The target was small ribosomal subunit protein uS7 from Alphaproteobacteria.

Target sequence: MSRRHKVLAREIIPDPKFSDFVVAKFMNAIMLHGKKSVAEKIVYDSFELIQKKVKQDPVVLFHQAIYHVGPYIEVRSRRIGGATYQVPGEVRQERRQALAIRWLIEASRKRNETTMIARLSSEIIDAANNRGVAVKKREDAHKVADANRAFSHYRW

Starting nanobody, numbered sequentially like the target: QVQLQESGGGLVQPGGSLTLSCAASGYPFRKYLEGWFRQAPGKENEGVAAIYAETGSTTYADSVKGRFTISRDNAKDTVYLRMNSLKPEDTAIYYCASIYIGEEPEDSKLYWGQGTQVTVSS

Here is the predicted structure of the unmutated complex.
Amino acid sequence: MSRRHKVLAREIIPDPKFSDFVVAKFMNAIMLHGKKSVAEKIVYDSFELIQKKVKQDPVVLFHQAIYHVGPYIEVRSRRIGGATYQVPGEVRQERRQALAIRWLIEASRKRNETTMIARLSSEIIDAANNRGVAVKKREDAHKVADANRAFSHYRW
Amino acid sequence: QVQLQESGGGLVQPGGSLTLSCAASGYPFRKYLEGWFRQAPGKENEGVAAIYAETGSTTYADSVKGRFTISRDNAKDTVYLRMNSLKPEDTAIYYCASIYIGEEPEDSKLYWGQGTQVTVSS
């Protein structure tokens, strides 16, 4: 029997506090210059601030934020005969999660709060409630993809 | 800030013609696609015609093929929709729309004009 033989062969170890793989991916994405302990402190302190602000489980809110930010459709640029085209397509689950993580971080960094901890906590709360800068980025991506799809039916 | 301004709408009799224009202003990054949508009362927004900036290729909804022509004047940064043989079914608010391409998919932006009314009625 193999409790110690269970190995996460796929590069991602869950976070040490919540045993959550998505939180671990979020920490890796925040990490600058290989400073993992700084990223961990930022994320865990942001989660503590979330709980103080809204009195809810911050891991649950974080997953709600990921859910709201991840796009279902996007455009990808493709070169065909020397011209560049935007090709609309559905977004696979792994890429939705990766984009949501990236967009949450980018949106947080653009906020006006004094610390990264405050910026992350506010953006995660907003995204969990289907608002904020990261959610707006998803909305814009959907609008561009939908417009491309509407005209692609007429290219034939 | 890219801004799109439609003009040329109005009241016209069946069988008549109108030309809509959509002037762009601001500092657009790279144009990818410019086109027209319309929304008739109680109906969904419908794509009418589009032109691709790089190739000049055009597309049209089946309901307007042969009657409408989309074109672009690069010097004026203006897109035109020439509408001939107008029918009462063409009555709608017409919106121009432009997609500007960025380096990443999320950098692309969709811009809308405010709309111009076209009414085909005797």

All structures and binding outcomes here were predicted from modelled interfaces, not measured.

The first variant, I99V with E106Y in CDR3, was predicted to diminish binding sharply. Binder I99 had rested against target V144, while E106 had formed a salt bridge with target R102 and touched W103. The variant could not be placed reliably, perhaps because it lost that charge pair, shortened a hydrophobic side chain, or both.

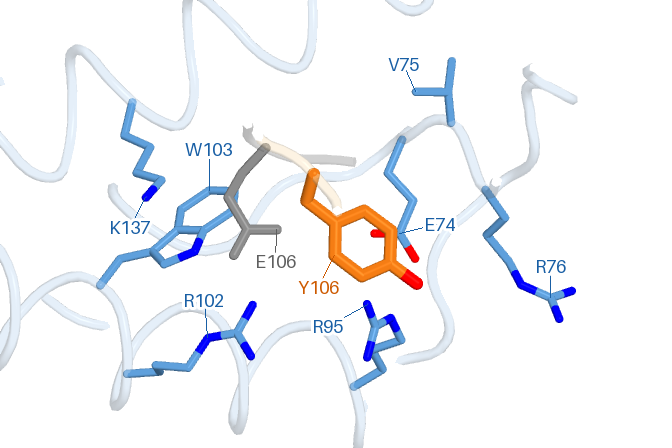
E106Y is laid onto the earlier pose near target R102 and W103, with the old side chain gray, the new one orange and target residues blue. Each close-up shows one of several predicted models, with close polar atoms joined by dashes; the text counts only contacts that most of the models share.

E34M in CDR1 with I101V in CDR3 came out ahead in the prediction. Binder position 34 made no steady contact before or after. I101 had only grazed target Q86, but V101 lay against V75, R76, S77 and Q86, and its backbone hydrogen-bonded to S77. The pose shifted, with binder Y52 replacing Y32 as hydrogen-bond partner to the target Q86 backbone. The smaller valine may have let the loop settle against the target's strands, though neither substitution was tested alone. This variant became the baseline.

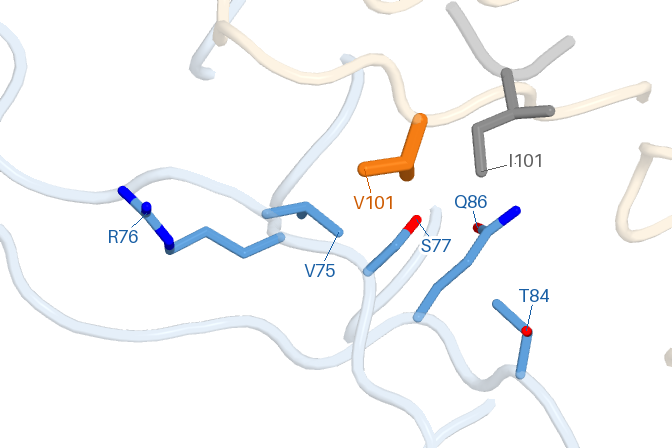
I101V is shown with target V75, R76, S77 and Q86.

Pairing L33R in CDR1 with the reversion V101I left predicted binding about the same. Binder residue 33 moved from target Q86 to F151. The isoleucine kept valine's packing and reached target N148, but lacked the backbone bond to S77. Binder G102 and E103 gained backbone bonds to target S77 and R76, while Y52 lost its hold on Y85 and Q86. Gains and losses may have cancelled, and the baseline stood.

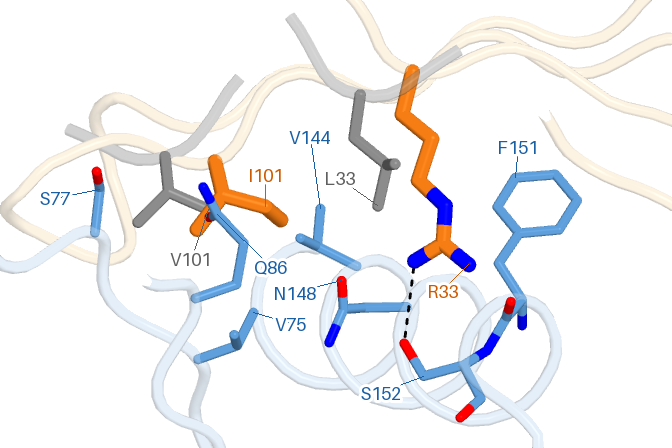
V101I and L33R are shown with target V75, S77, Q86, N148 and F151.

L33R with T55S in CDR2 gave a better predicted binder. Leucine had packed against target Q86, whereas arginine, long and polar-tipped, spanned Q86 and F151 and hydrogen-bonded to N148. Binder T55 had just brushed target A83, and serine made no lasting contact. The G102 and E103 backbone bonds reappeared, although Y52 lost its bond to target Q86. Since L33R had brought no net gain alongside V101I, its value may depend on the accompanying residues. Both substitutions joined the baseline.

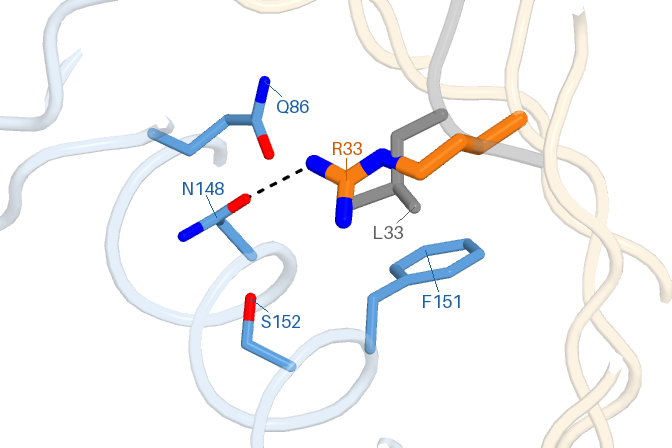
L33R is shown with target Q86, N148, F151 and S152.

With A50W and T58V in CDR2, the modelled interaction got much weaker. Binder A50 had packed against target F151, and T58 had scarcely reached W156. No dependable pose emerged. Tryptophan may have been too large for the space beside F151, although the valine could also have contributed.

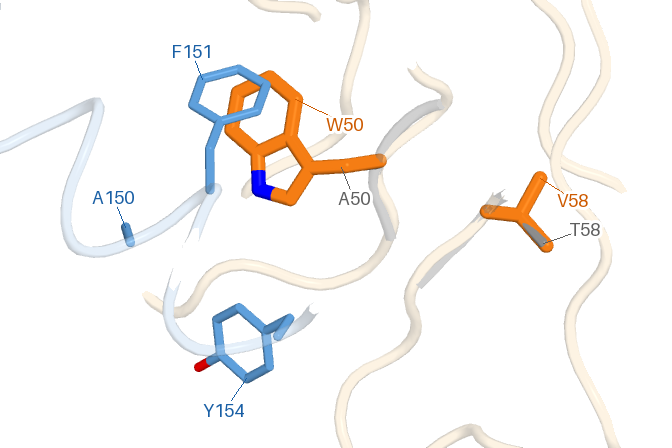
A50W and T58V are laid onto the earlier pose near target A150, F151 and Y154.

Y32N in CDR1 with V101I was computed to be unfavorable. Binder position 32 had no steady contact as either residue. Isoleucine still touched target V75, R76 and Q86, but lost valine's contact with N148 and backbone bond to S77. The pose shifted, and the bonds from binder R33 to target N148 and from G102 to S77 disappeared. Either substitution might have unsettled the loops.

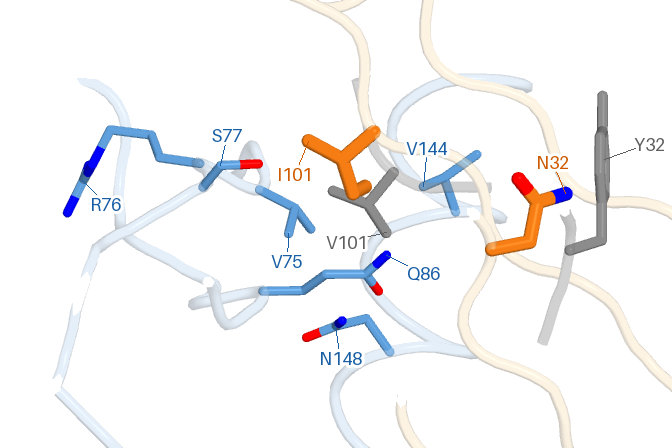
V101I and Y32N are shown with target V75, R76, S77, Q86 and N148.

Y52F in CDR2 with V101P came out far behind in the prediction. Binder Y52 had lain against target R155, and V101 had bonded through its backbone to S77. The variant had no trustworthy pose. Proline lacks an amide hydrogen and restricts the backbone, so it may have disrupted the pairing with the strand; the effect of removing tyrosine's hydroxyl was not isolated.

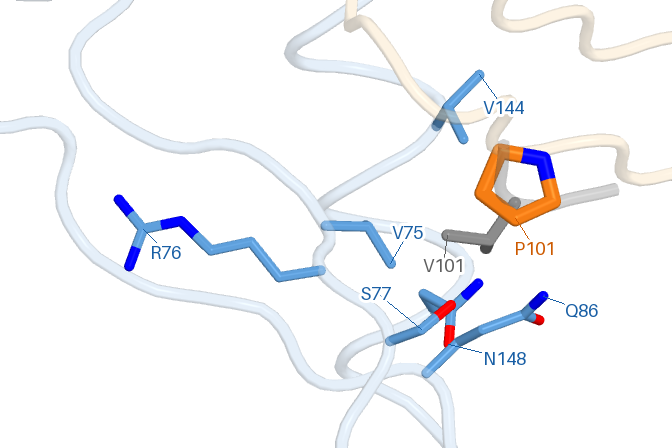
V101P is shown with target V75, R76, S77 and Q86.

S57D in CDR2 with V101I made a poorer predicted binder. Neither residue at binder position 57 contacted the target consistently. Isoleucine preserved the packing around target V75, Q86 and N148, but again lacked the backbone bond to S77. Its extra carbon may have held the backbone slightly away, though the added charge at 57 could also have mattered.

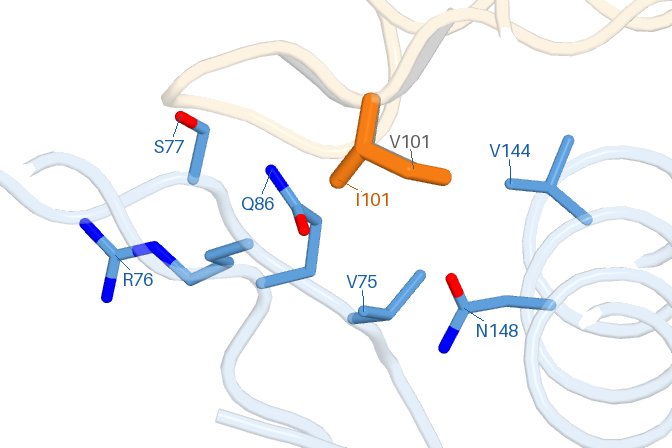
V101I is shown with target V75, R76, S77, Q86 and N148.

The combination of Y32N with E54G in CDR2 was predicted to diminish binding. Neither binder position had a steady contact before or after, so direct contacts did not explain the result. Elsewhere, binder Y52 regained its bond to target Q86, while R33 lost N148, T59 lost Y154 and G102 lost S77. The earlier Y32N variant had shown the same losses, suggesting that the tyrosine supported the interface indirectly.

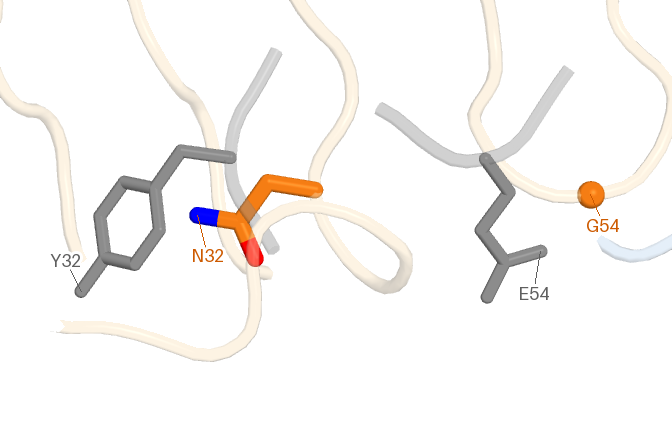
Y32N and E54G are shown, with no target residue close enough to be drawn.

P105F with E106Q in CDR3 was computed to be strongly unfavorable. Binder P105 had nestled against target E74 and W103, and binder E106 had paired with R102 and hydrogen-bonded to W103. The model could not settle on a pose. Glutamine gave up the charge needed for the salt bridge, and phenylalanine replaced a compact, rigid residue with a bulky one; either could have been costly.

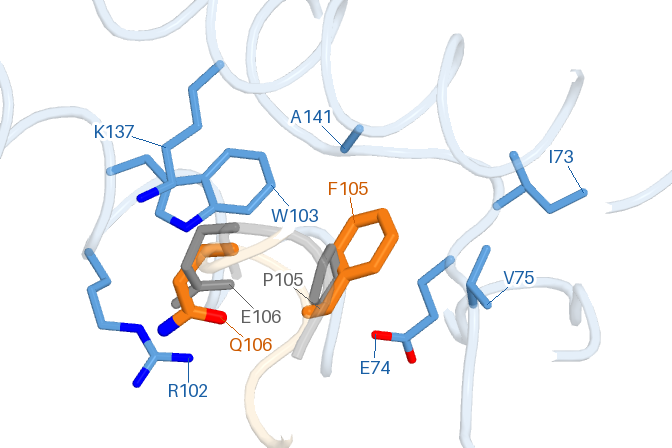
P105F and E106Q are shown with target E74, R102, W103 and K137.

E103I with S108G, also in CDR3, produced a much poorer predicted binder. Binder E103 had made backbone hydrogen bonds to target R76 and R78, and S108 had touched V144. The resulting pose was too uncertain to interpret. A branched side chain and a flexible glycine may have altered the loop's shape, and an acid was also removed from a basic neighborhood.

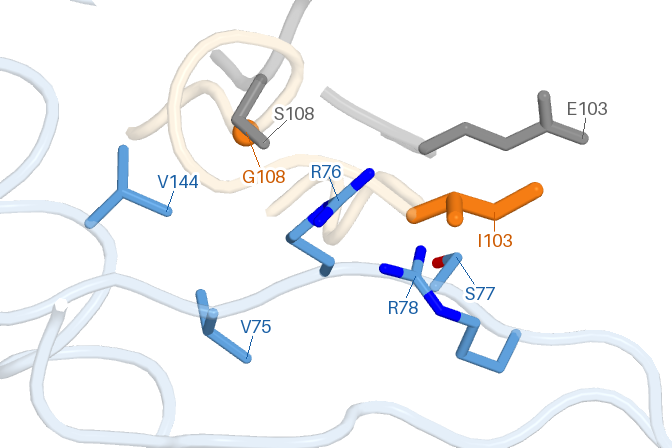
E103I and S108G are laid onto the earlier pose near target R76, S77, R78 and V144.

Y52W with E106K weakened the modelled interaction greatly. Binder residue 52 moved from target R155 to H153. Lysine formed a salt bridge with the target's own E106, previously an uncomfortably close like charge, but lost the R102 salt bridge and W103 hydrogen bond, and lay against K137. The pose shifted. With basic residues on either side, this site probably suited an acid better, although the tryptophan may have shared responsibility.

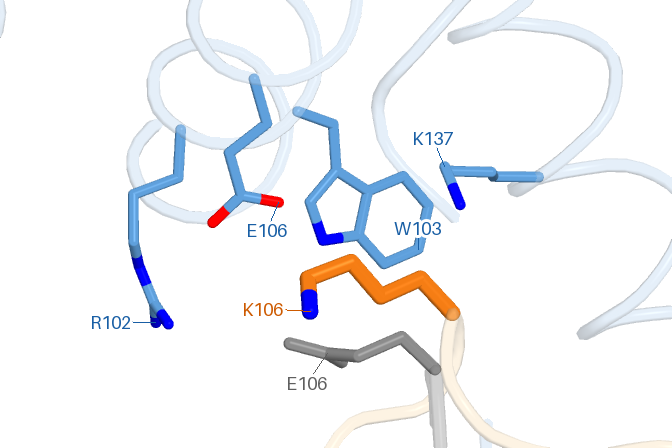
E106K is shown with target R102, W103, E106 and K137.

R33S with E104W in CDR3 fell far behind in the prediction. The binder's serine hydrogen-bonded to target Q86 but no longer reached N148 or F151. Binder E104 had formed salt bridges with target R76, R95 and R102, whereas tryptophan merely packed against R95, L99 and R102. The pose shifted, and binder I99 lost target N148 and F151. The new packing apparently could not replace the lost charge pairing and reach.

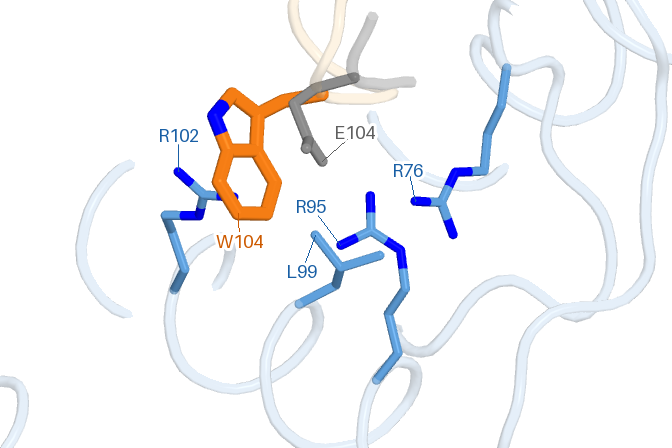
E104W is shown with target R76, R95, L99 and R102.

T58Y with L110H in CDR3 was predicted to reduce binding steeply. Binder T58 had been marginal to the interface, but L110 had packed along target K143, V144 and A147. No convincing pose was found. Polar histidine probably suited this largely nonpolar helix surface less well, though the larger residue at 58 might also have interfered.

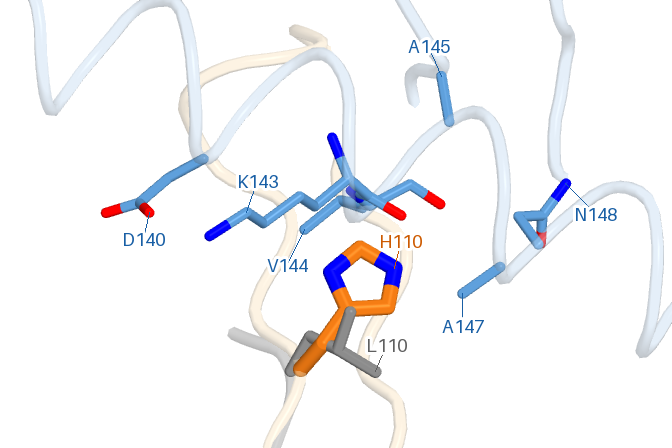
L110H is laid onto the earlier pose near target K143, V144 and A147.

With V101L and E104D, the modelled interaction became far weaker. Binder V101 had fitted against target V75, R76, Q86 and N148, and E104 had reached the arginine cluster. The variant could not be positioned with confidence. Despite keeping the same chemistry, leucine may have been too long or aspartate too short.

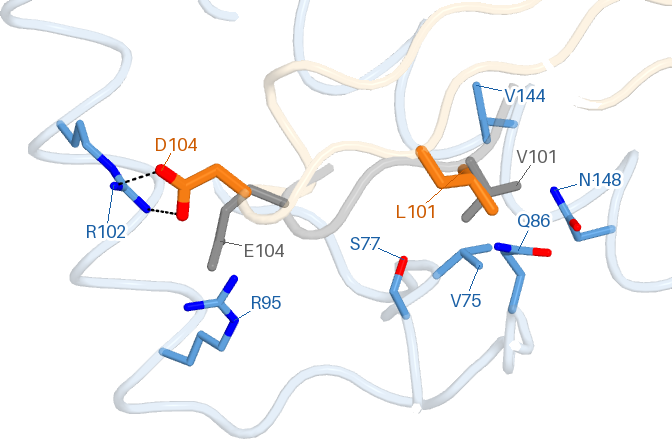
V101L and E104D are shown with target V75, S77, Q86, R95 and R102.

The best design carried L33R, E34M, T55S and I101V. It was a far better predicted binder than the starting nanobody, with a confidently modelled interface.

Final sequence: QVQLQESGGGLVQPGGSLTLSCAASGYPFRKYRMGWFRQAPGKENEGVAAIYAESGSTTYADSVKGRFTISRDNAKDTVYLRMNSLKPEDTAIYYCASIYVGEEPEDSKLYWGQGTQVTVSS

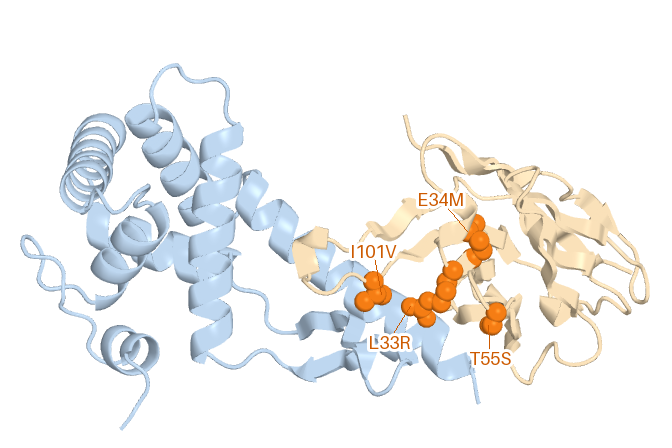
The final complex is shown with the target pale blue, the binder pale orange and side chains that differ from the start as orange spheres.

For this target, the predictions favored a CDR3 whose backbone at 101–103 bonded to the target strand at R76–R78, with a compact valine at 101. They favored glutamates at binder 104 and 106, facing target R76, R95 and R102, and proline at 105 beside target W103. Binder I99 and L110 supplied aliphatic packing along the target helix from K143 to F151. Around target F151, the preferred arrangement had a small residue at binder 50 and a long, hydrogen-bonding arginine at 33, while binder Y52 and T59 met target R155 and Y154.

Substitutions to avoid, on these predictions, were those that neutralized, reversed or shortened the acids, added bulk at 50, 101 or 105, put proline at 101, made 110 polar, or removed Y32. Because substitutions always came in pairs, each preference remained an inference.